Reading the interface of a minibinder against holo-[acyl-carrier protein] synthase

The starting design is an 87-residue minibinder that lays a sheet of strands against holo-[acyl-carrier protein] synthase from Streptosporangiaceae. All structures and effects on binding described here are computed predictions, with no laboratory measurement behind them.

Target sequence: MKLPAVLLGVDIVAADRLATAARRGGETFDRVMGGGGPTFSVKESFIKAVGGRPPGFSWHDFQETGERPAGWAGRLLDEAAAELIASTGLDLPGRAVFTVSGASEKAALVRLPPHAGRVTGAARWGHGSGLFVSLAIVYVRRKGTQ

Starting design: NNAAIIIVVVDVNGDYTAGFVVVDRRDGRILVVLIVVTEDGVRSYRGEAPADLDLDRLYDAEVRIKPDGRPVVILITDDEVVVVEED

The two are predicted to dock like this:
């Protein structure tokens, strides 16, 4: 049995439901989510990619970085995003790369091939028709790979 | 904007591959797209579900690989199972 090279997550959330959650959660929600709907949907897609919320889960397990994804992962993400856009009609102009740490990292590594490197998430996201949509991949970024 | 997106795992002879199924009503048709993501690239397979499929009751999907290598998408609702083959 061979484990997949990437894990996938997709999230769709209604913008009004997110606004309601933000109002009810207040300052705590803003601190955890970085004050925005796109971040919530992107983190939800990463959570789905790693198989859910493991024991010890923290929203801070996913922290955005300024790095670009590995070249092969970015190409896969863009190809998968193109299919999602064509299938749904919802554009995904947003891009983000996150490190995956803590309990979420451990959960991802159970489902990924064993490689030395950092667990990394790359996402595309968009907002349209009253929805936030995100598509994420999670992979091991091997040291020295592009 | 009646789309359902379902994450699937595709088992190809013991090699598991990540993918997702998009089910979307467009122009009076229900389009089914399976997207399979491997380190070698993304492949898509397209089919059509019966126009009367209730997307609000769809909650799961499975993918099976036929002996000829072509996928079959199995859509699961709370009261029926719909088999979708590649066009």
């Amino acid at each position: 049995m061979k484990l997949p090279a990437v894990l996938l997550g997709v999230d769709i959330v209604a913008a009004d439901r997110l606004a309601t959650a933000a109002r009810r959660g207040g300052e705590t929600f803003d601190r955890v989510m970085g004050g925005g709907g796109p971040t919530f949907s992107v983190k939800e897609s990463f959570i789905k990619a790693v198989g859910g919320r493991p024991p010890g889960f923290s929203w801070h397990d996913f922290q955005e970085t300024g790095e670009r994804p590995a070249g092969w992962a970015g190409r896969l993400l863009d190809e998968a995003a193109a299919e999602l856009i064509a299938s749904t009609g919802l554009d995904l102009p947003g891009r983000a790369v996150f490190t995956v740490s803590g309990a979420s990292e451990k959960a991802a590594l159970v489902r990924l091939p064993p490689h030395a490197g950092r667990v990394t998430g790359a996402a595309r996201w968009g907002h349209g028709s009253g929805l936030f949509v995100s598509l994420a991949i999670v992979y091991v970024r091997r040291k020295g790979t592009q | 904007n009646n789309a359902a997106i379902i994450i699937v795992v595709v088992d190809v002879n013991g090699d598991y591959t990540a993918g997702f199924v998009v089910v979307d009503r467009r122009d009076g048709r229900i389009l089914v797209v399976l997207i399979v993501v491997t380190e070698d690239g993304v492949r898509s397979y397209r089919g059509e579900a019966p126009a009367d499929l209730d997307l609000d009751r769809l909650y799961d999907a499975e993918v099976r690989i036929k002996p000829d290598g072509r996928p079959v998408v199995i859509l699961i609702t709370d009261d029926e199972v719909v088999v979708v083959e590649e066009d």

Binder I5, I7, A18, F20 and V37 cover a hydrophobic target strand running from L8 to I12. Binder V22, R26, V33, I35, V42, S44 and R46 line the target helix spanning L76 to T88, while binder Y16 pairs backbones with target K2. Each candidate is compared with the parent sequence, meaning the best design so far.

1. Introduced into this binder, R26N/S44Y is a large setback for predicted binding. In the parent, binder R26 hydrogen-bonds to the backbone of target S87 and T88, and binder S44 rests against target E83. The variant cannot be placed reliably, so crowding by tyrosine is only a possible cause.

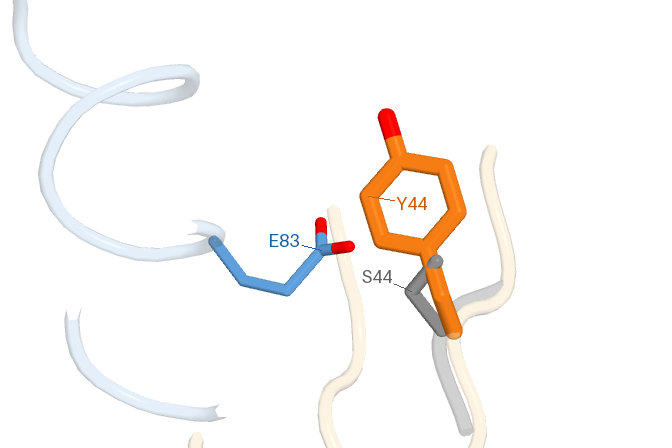
S44Y near target E83, overlaid on the parent's pose, with the old side chain gray, the new one orange and the target blue. Here and below, any dashes link polar atoms that lie close in one sampled model; the discussion ignores those that don't recur across predictions.

2. I'd call F20V neutral for predicted binding, so the parent stays. Valine keeps target L8 but trades L84 and L135 for V10. Binder I35 picks up target L84, which may compensate for the missing ring.

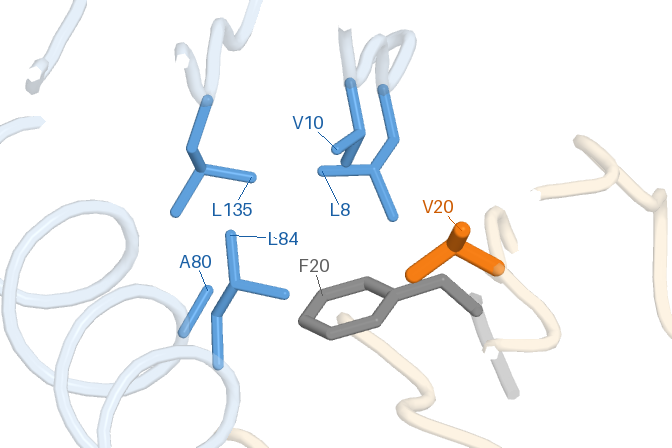
F20V among target L8, V10, L84 and L135.

3. The D15S variant is predicted to bind about as tightly as the parent sequence. Serine settles against target K2, which aspartate only grazes, but the closer contact brings no evident benefit and is not kept.

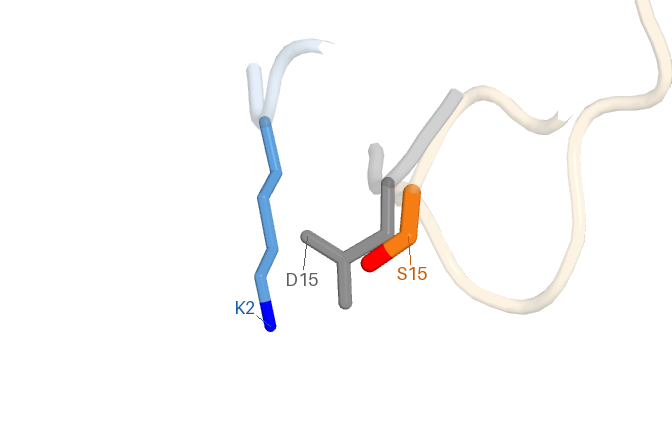
D15S beside target K2.

4. Following G19K/V42R, the binder is expected to bind far more weakly. Binder G19 originally skims target L8, while binder V42 sits against target E79 and A80. No dependable pose emerges; long, charged side chains may fit poorly at either site.

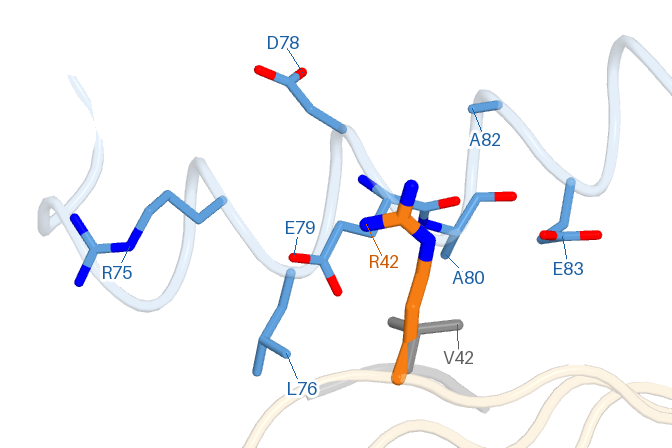
V42R overlaid on the parent's pose, near target E79, A80 and E83.

5. The modelled interaction of the I35R/S44H variant loses much of the parent's strength. Both original residues lean on target E83. Arginine might seem a natural partner for that glutamate, but the variant has no trustworthy placement, perhaps because of the added bulk.

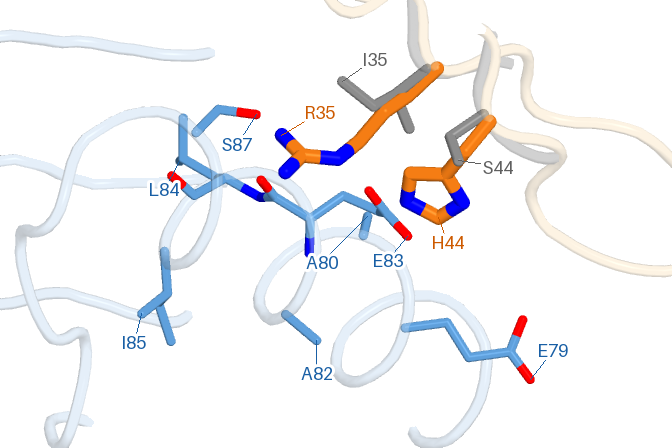
I35R/S44H overlaid on the parent's pose, near target E83, L84 and S87.

6. The V37Y variant is predicted to engage the target far less strongly than the parent does. Binder V37 nestles against target L8 and L76. With tyrosine the binding arrangement becomes uncertain, suggesting that a rigid, hydroxyl-bearing ring suits this greasy spot poorly.

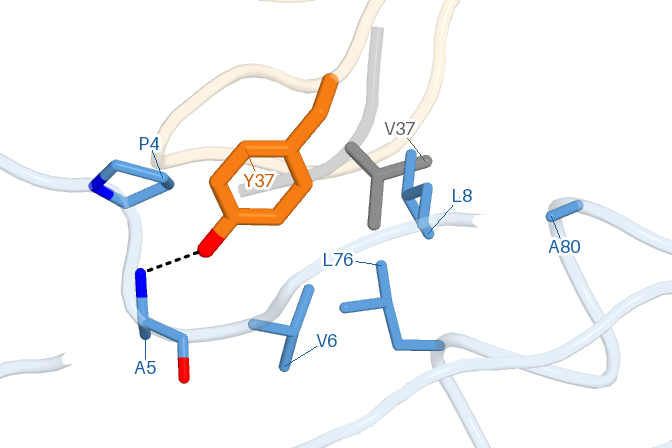
V37Y among target V6, L8, L76 and A80.

7. Y16L is an improvement for predicted binding and enters the parent sequence. Leucine, like tyrosine, touches target M1 and makes a backbone hydrogen bond with target K2. These unchanged contacts do not explain the gain.

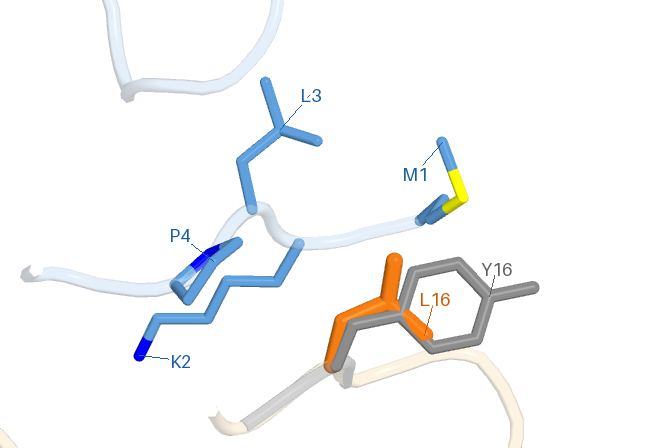
Y16L alongside target M1 through P4.

8. I'd rate G41T neutral for computed binding, and it is left behind. Both residues merely brush target L76 and E79. Next door, binder V42 gains target L76 but loses A80 and its hydrogen bond to E79, possibly an even exchange.

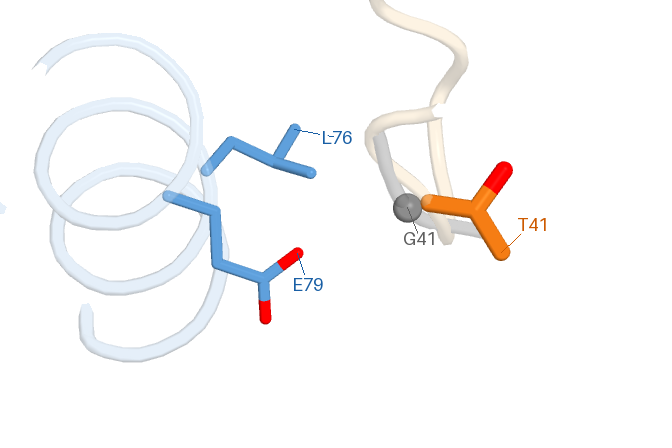
G41T near target L76 and E79.

9. The L16T complex is modelled as less tight than the parent's. Threonine keeps the backbone bond to target K2 but lets go of M1, and binder G14 loses its own backbone bond to K2. These losses may outweigh a new salt bridge from binder E39 to that lysine.

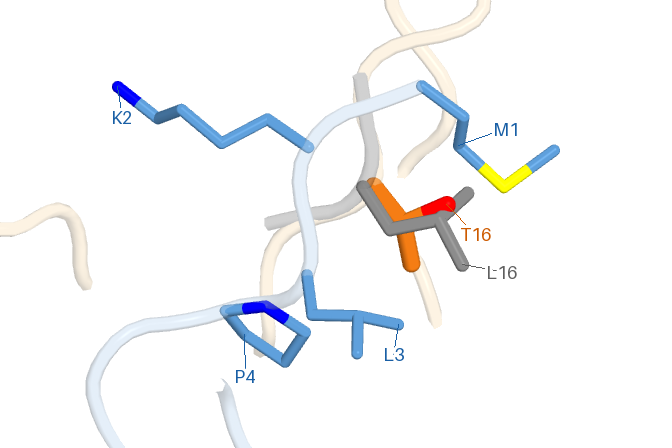
L16T alongside target M1 through P4.

10. Following G14A/F20H, predicted binding is weaker. Binder position 14 loses its backbone bond to target K2. Histidine gives up phenylalanine's contacts with target L84 and L135, instead touching L8 and hydrogen-bonding to the V10 backbone, and the pose shifts. Either mutation could be responsible.

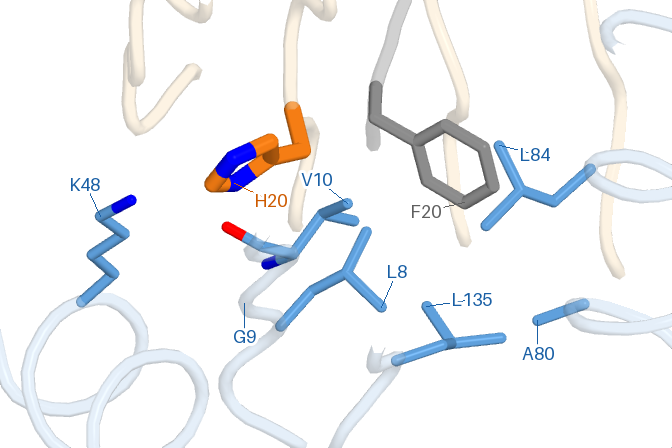
F20H among target L8, V10, L84 and L135.

11. The computed interaction of the T17D/V33T variant gains strength, and both mutations carry forward. Before and after, binder positions 17 and 33 only graze target P4 and S87, respectively. A salt bridge appears between binder E39 and target K2, but it also appears in weaker candidates, so the gain remains unexplained.

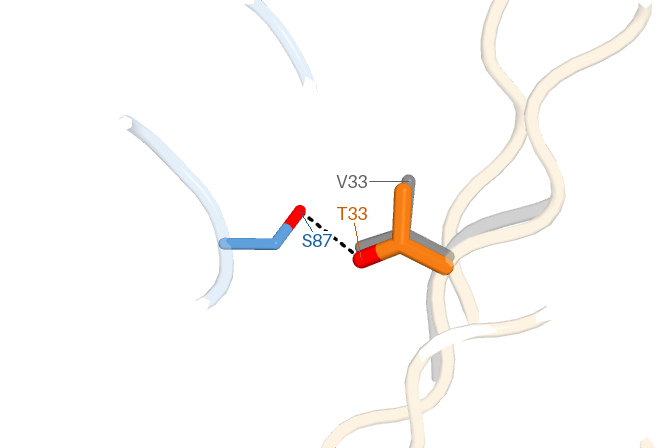
V33T beside target S87.

12. The D15G variant is expected to engage the target about as strongly as the parent, which stays. Glycine gives up packing against target K2, while binder I5 and I7 change partners. The aspartate side chain seems dispensable in this background.

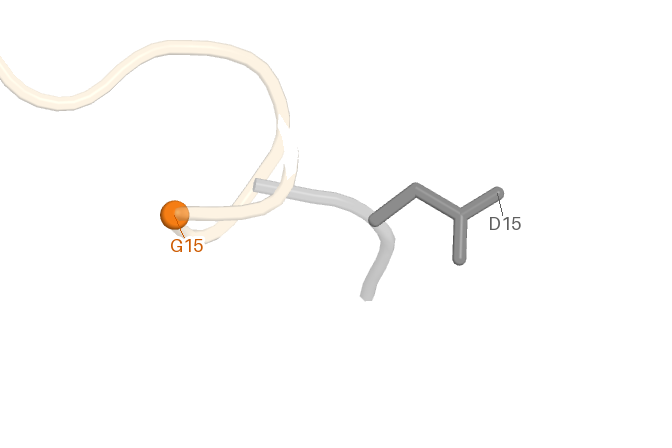
D15G with the old binder overlaid on the new pose and no target residue near enough to draw.

13. Introduced into this binder, D24I improves predicted binding and is retained. Aspartate hardly reaches target S87, whereas isoleucine rests on target T88. A nonpolar side chain plausibly makes a better neighbour for that threonine's methyl group.

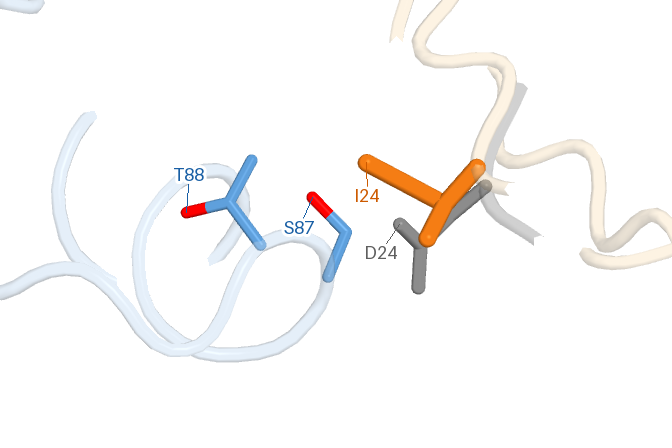
D24I near target S87 and T88.

14. I'd call N2I/I6P a winner for predicted binding, and it becomes the parent sequence. Neither original residue holds a steady target contact. Now binder I2 meets target I12 and T88, binder P6 meets target V10 and K48, and binder A4 replaces I5 against target V10 and I12. Broader hydrophobic coverage may help, though the mutations' contributions cannot be separated.

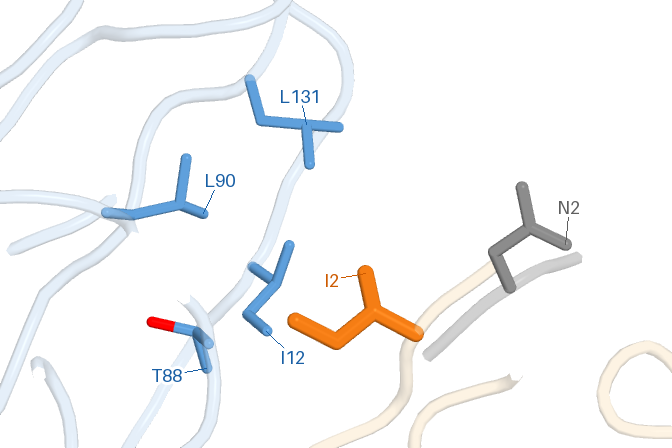
N2I among target I12, T88, L90 and L131.

15. The V37M complex is computed to be about as tight as the parent's, so valine stays. Methionine keeps target L8 and L76 and adds V6, A80 and I137. Its flexible chain may fit where tyrosine's ring does not, yet extra contacts need not add strength.

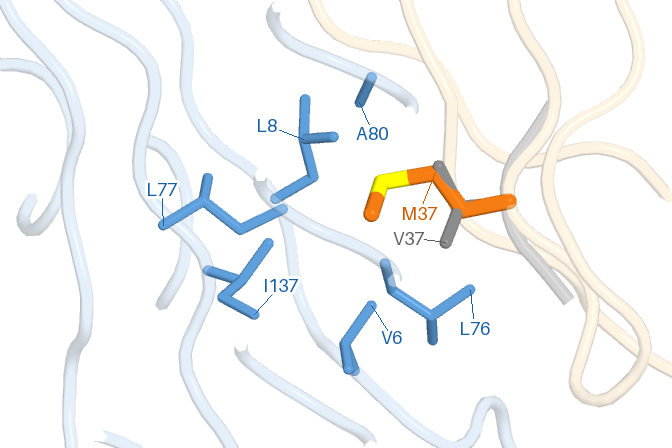
V37M among target V6, L8, L76, A80 and I137.

16. Following A18K, the binder is predicted to bind far more weakly. Alanine lies against target L7 and L8; lysine touches P4 and L8, while binder I2 loses target I12 and T88. A long, charged side chain here may disturb how the whole sheet sits.

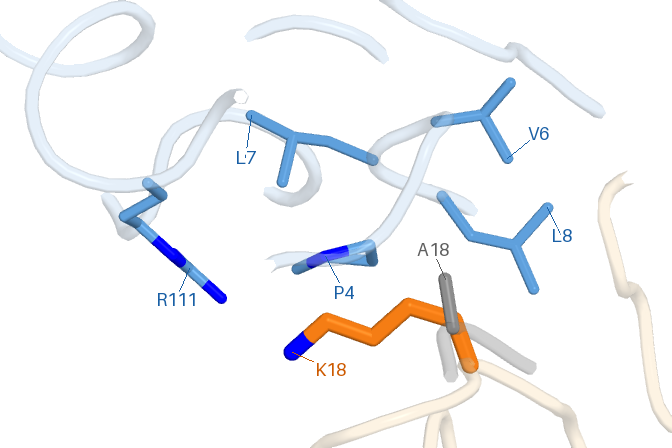
A18K near target P4, L7, L8 and R111.

17. The modelled interaction of the L16W/G19S variant loses a great deal of strength. Tryptophan preserves leucine's contacts with target M1, K2 and P4, and serine, like glycine, skims target L8. Binder A18 slips from target L7 to V6, but such modest changes hardly account for the drop.

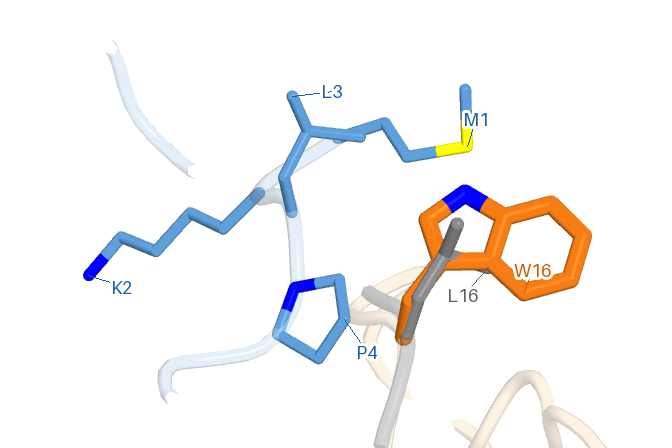
L16W alongside target M1 through P4.

18. The A4E/D15S variant is predicted to engage the target far less strongly than the parent. Glutamate keeps alanine's contacts with target V10 and I12 and forms a salt bridge with K48, but approaches the negative D11. Serine loses aspartate's hydrogen bond to target K2. The earlier neutral D15S points suspicion toward charge repulsion at binder position 4, although the parent has since changed.

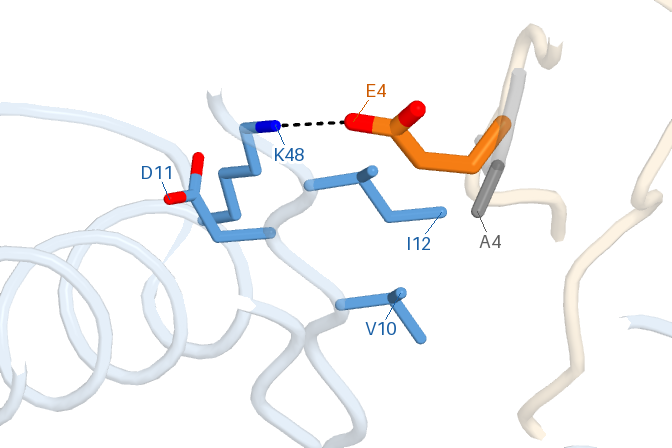
A4E among target V10, D11, I12 and K48.

19. L16E/R26E is a neutral change for predicted binding and is not adopted. Binder E16 loses packing against target M1 and P4 but keeps the backbone bond to K2, while binder position 26 loses its faint touch on target S87 through G89. Lost M1 packing alone therefore seems insufficient to explain the L16T result.

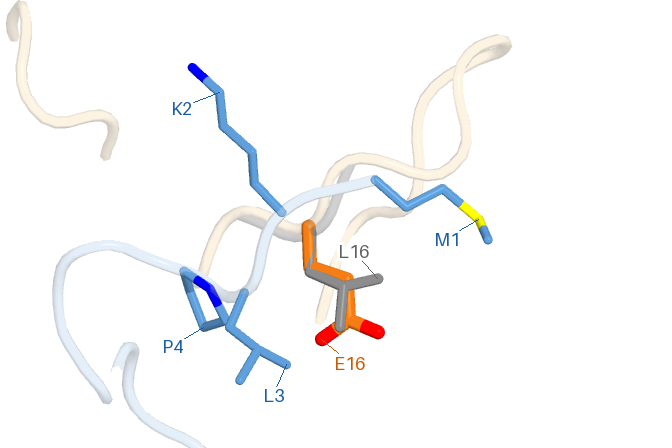
L16E alongside target M1 through P4.

The best design overall is candidate 14, which carries N2I/I6P/Y16L/T17D/D24I/V33T. It has a confidently modelled interface and is predicted to bind far better than the start.

Final design: NIAAIPIVVVDVNGDLDAGFVVVIRRDGRILVTLIVVTEDGVRSYRGEAPADLDLDRLYDAEVRIKPDGRPVVILITDDEVVVVEED

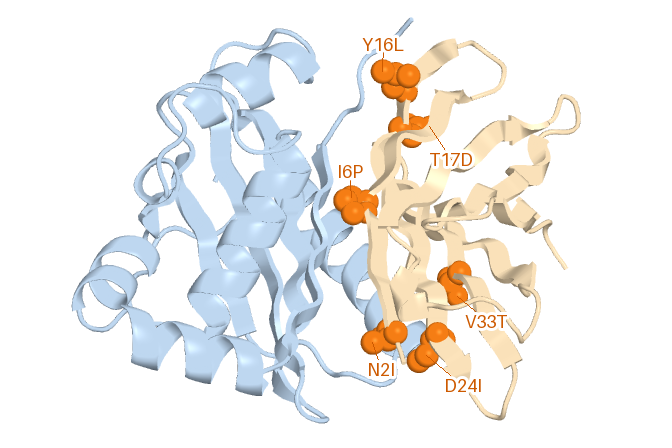
The final complex, with the target pale blue, the binder pale orange and side chains that differ from the start as orange spheres.

Against this target, the predictions favor nonpolar coverage of the strand from L7 to I12, supplied by binder I2, A4, P6, A18, F20 and V37. Binder positions 4 and 18 appear to suit small side chains, while 20 tolerates valine and 37 methionine. Along the target helix, they favor isoleucine at binder position 24 and retaining binder I35, V42 and S44, with R46 forming a salt bridge to target E83. At the target's N-terminus, the preferred design has leucine at binder position 16, backbone pairing with target K2 and a salt bridge from binder E39 to the same lysine.

The predictions argue against lysine at binder position 18, tyrosine at 37 and threonine at 16. More tentatively, since the evidence comes from paired mutations, they disfavor an acid near target D11, bulky replacements facing target E79 and E83, and substitutions for binder G19.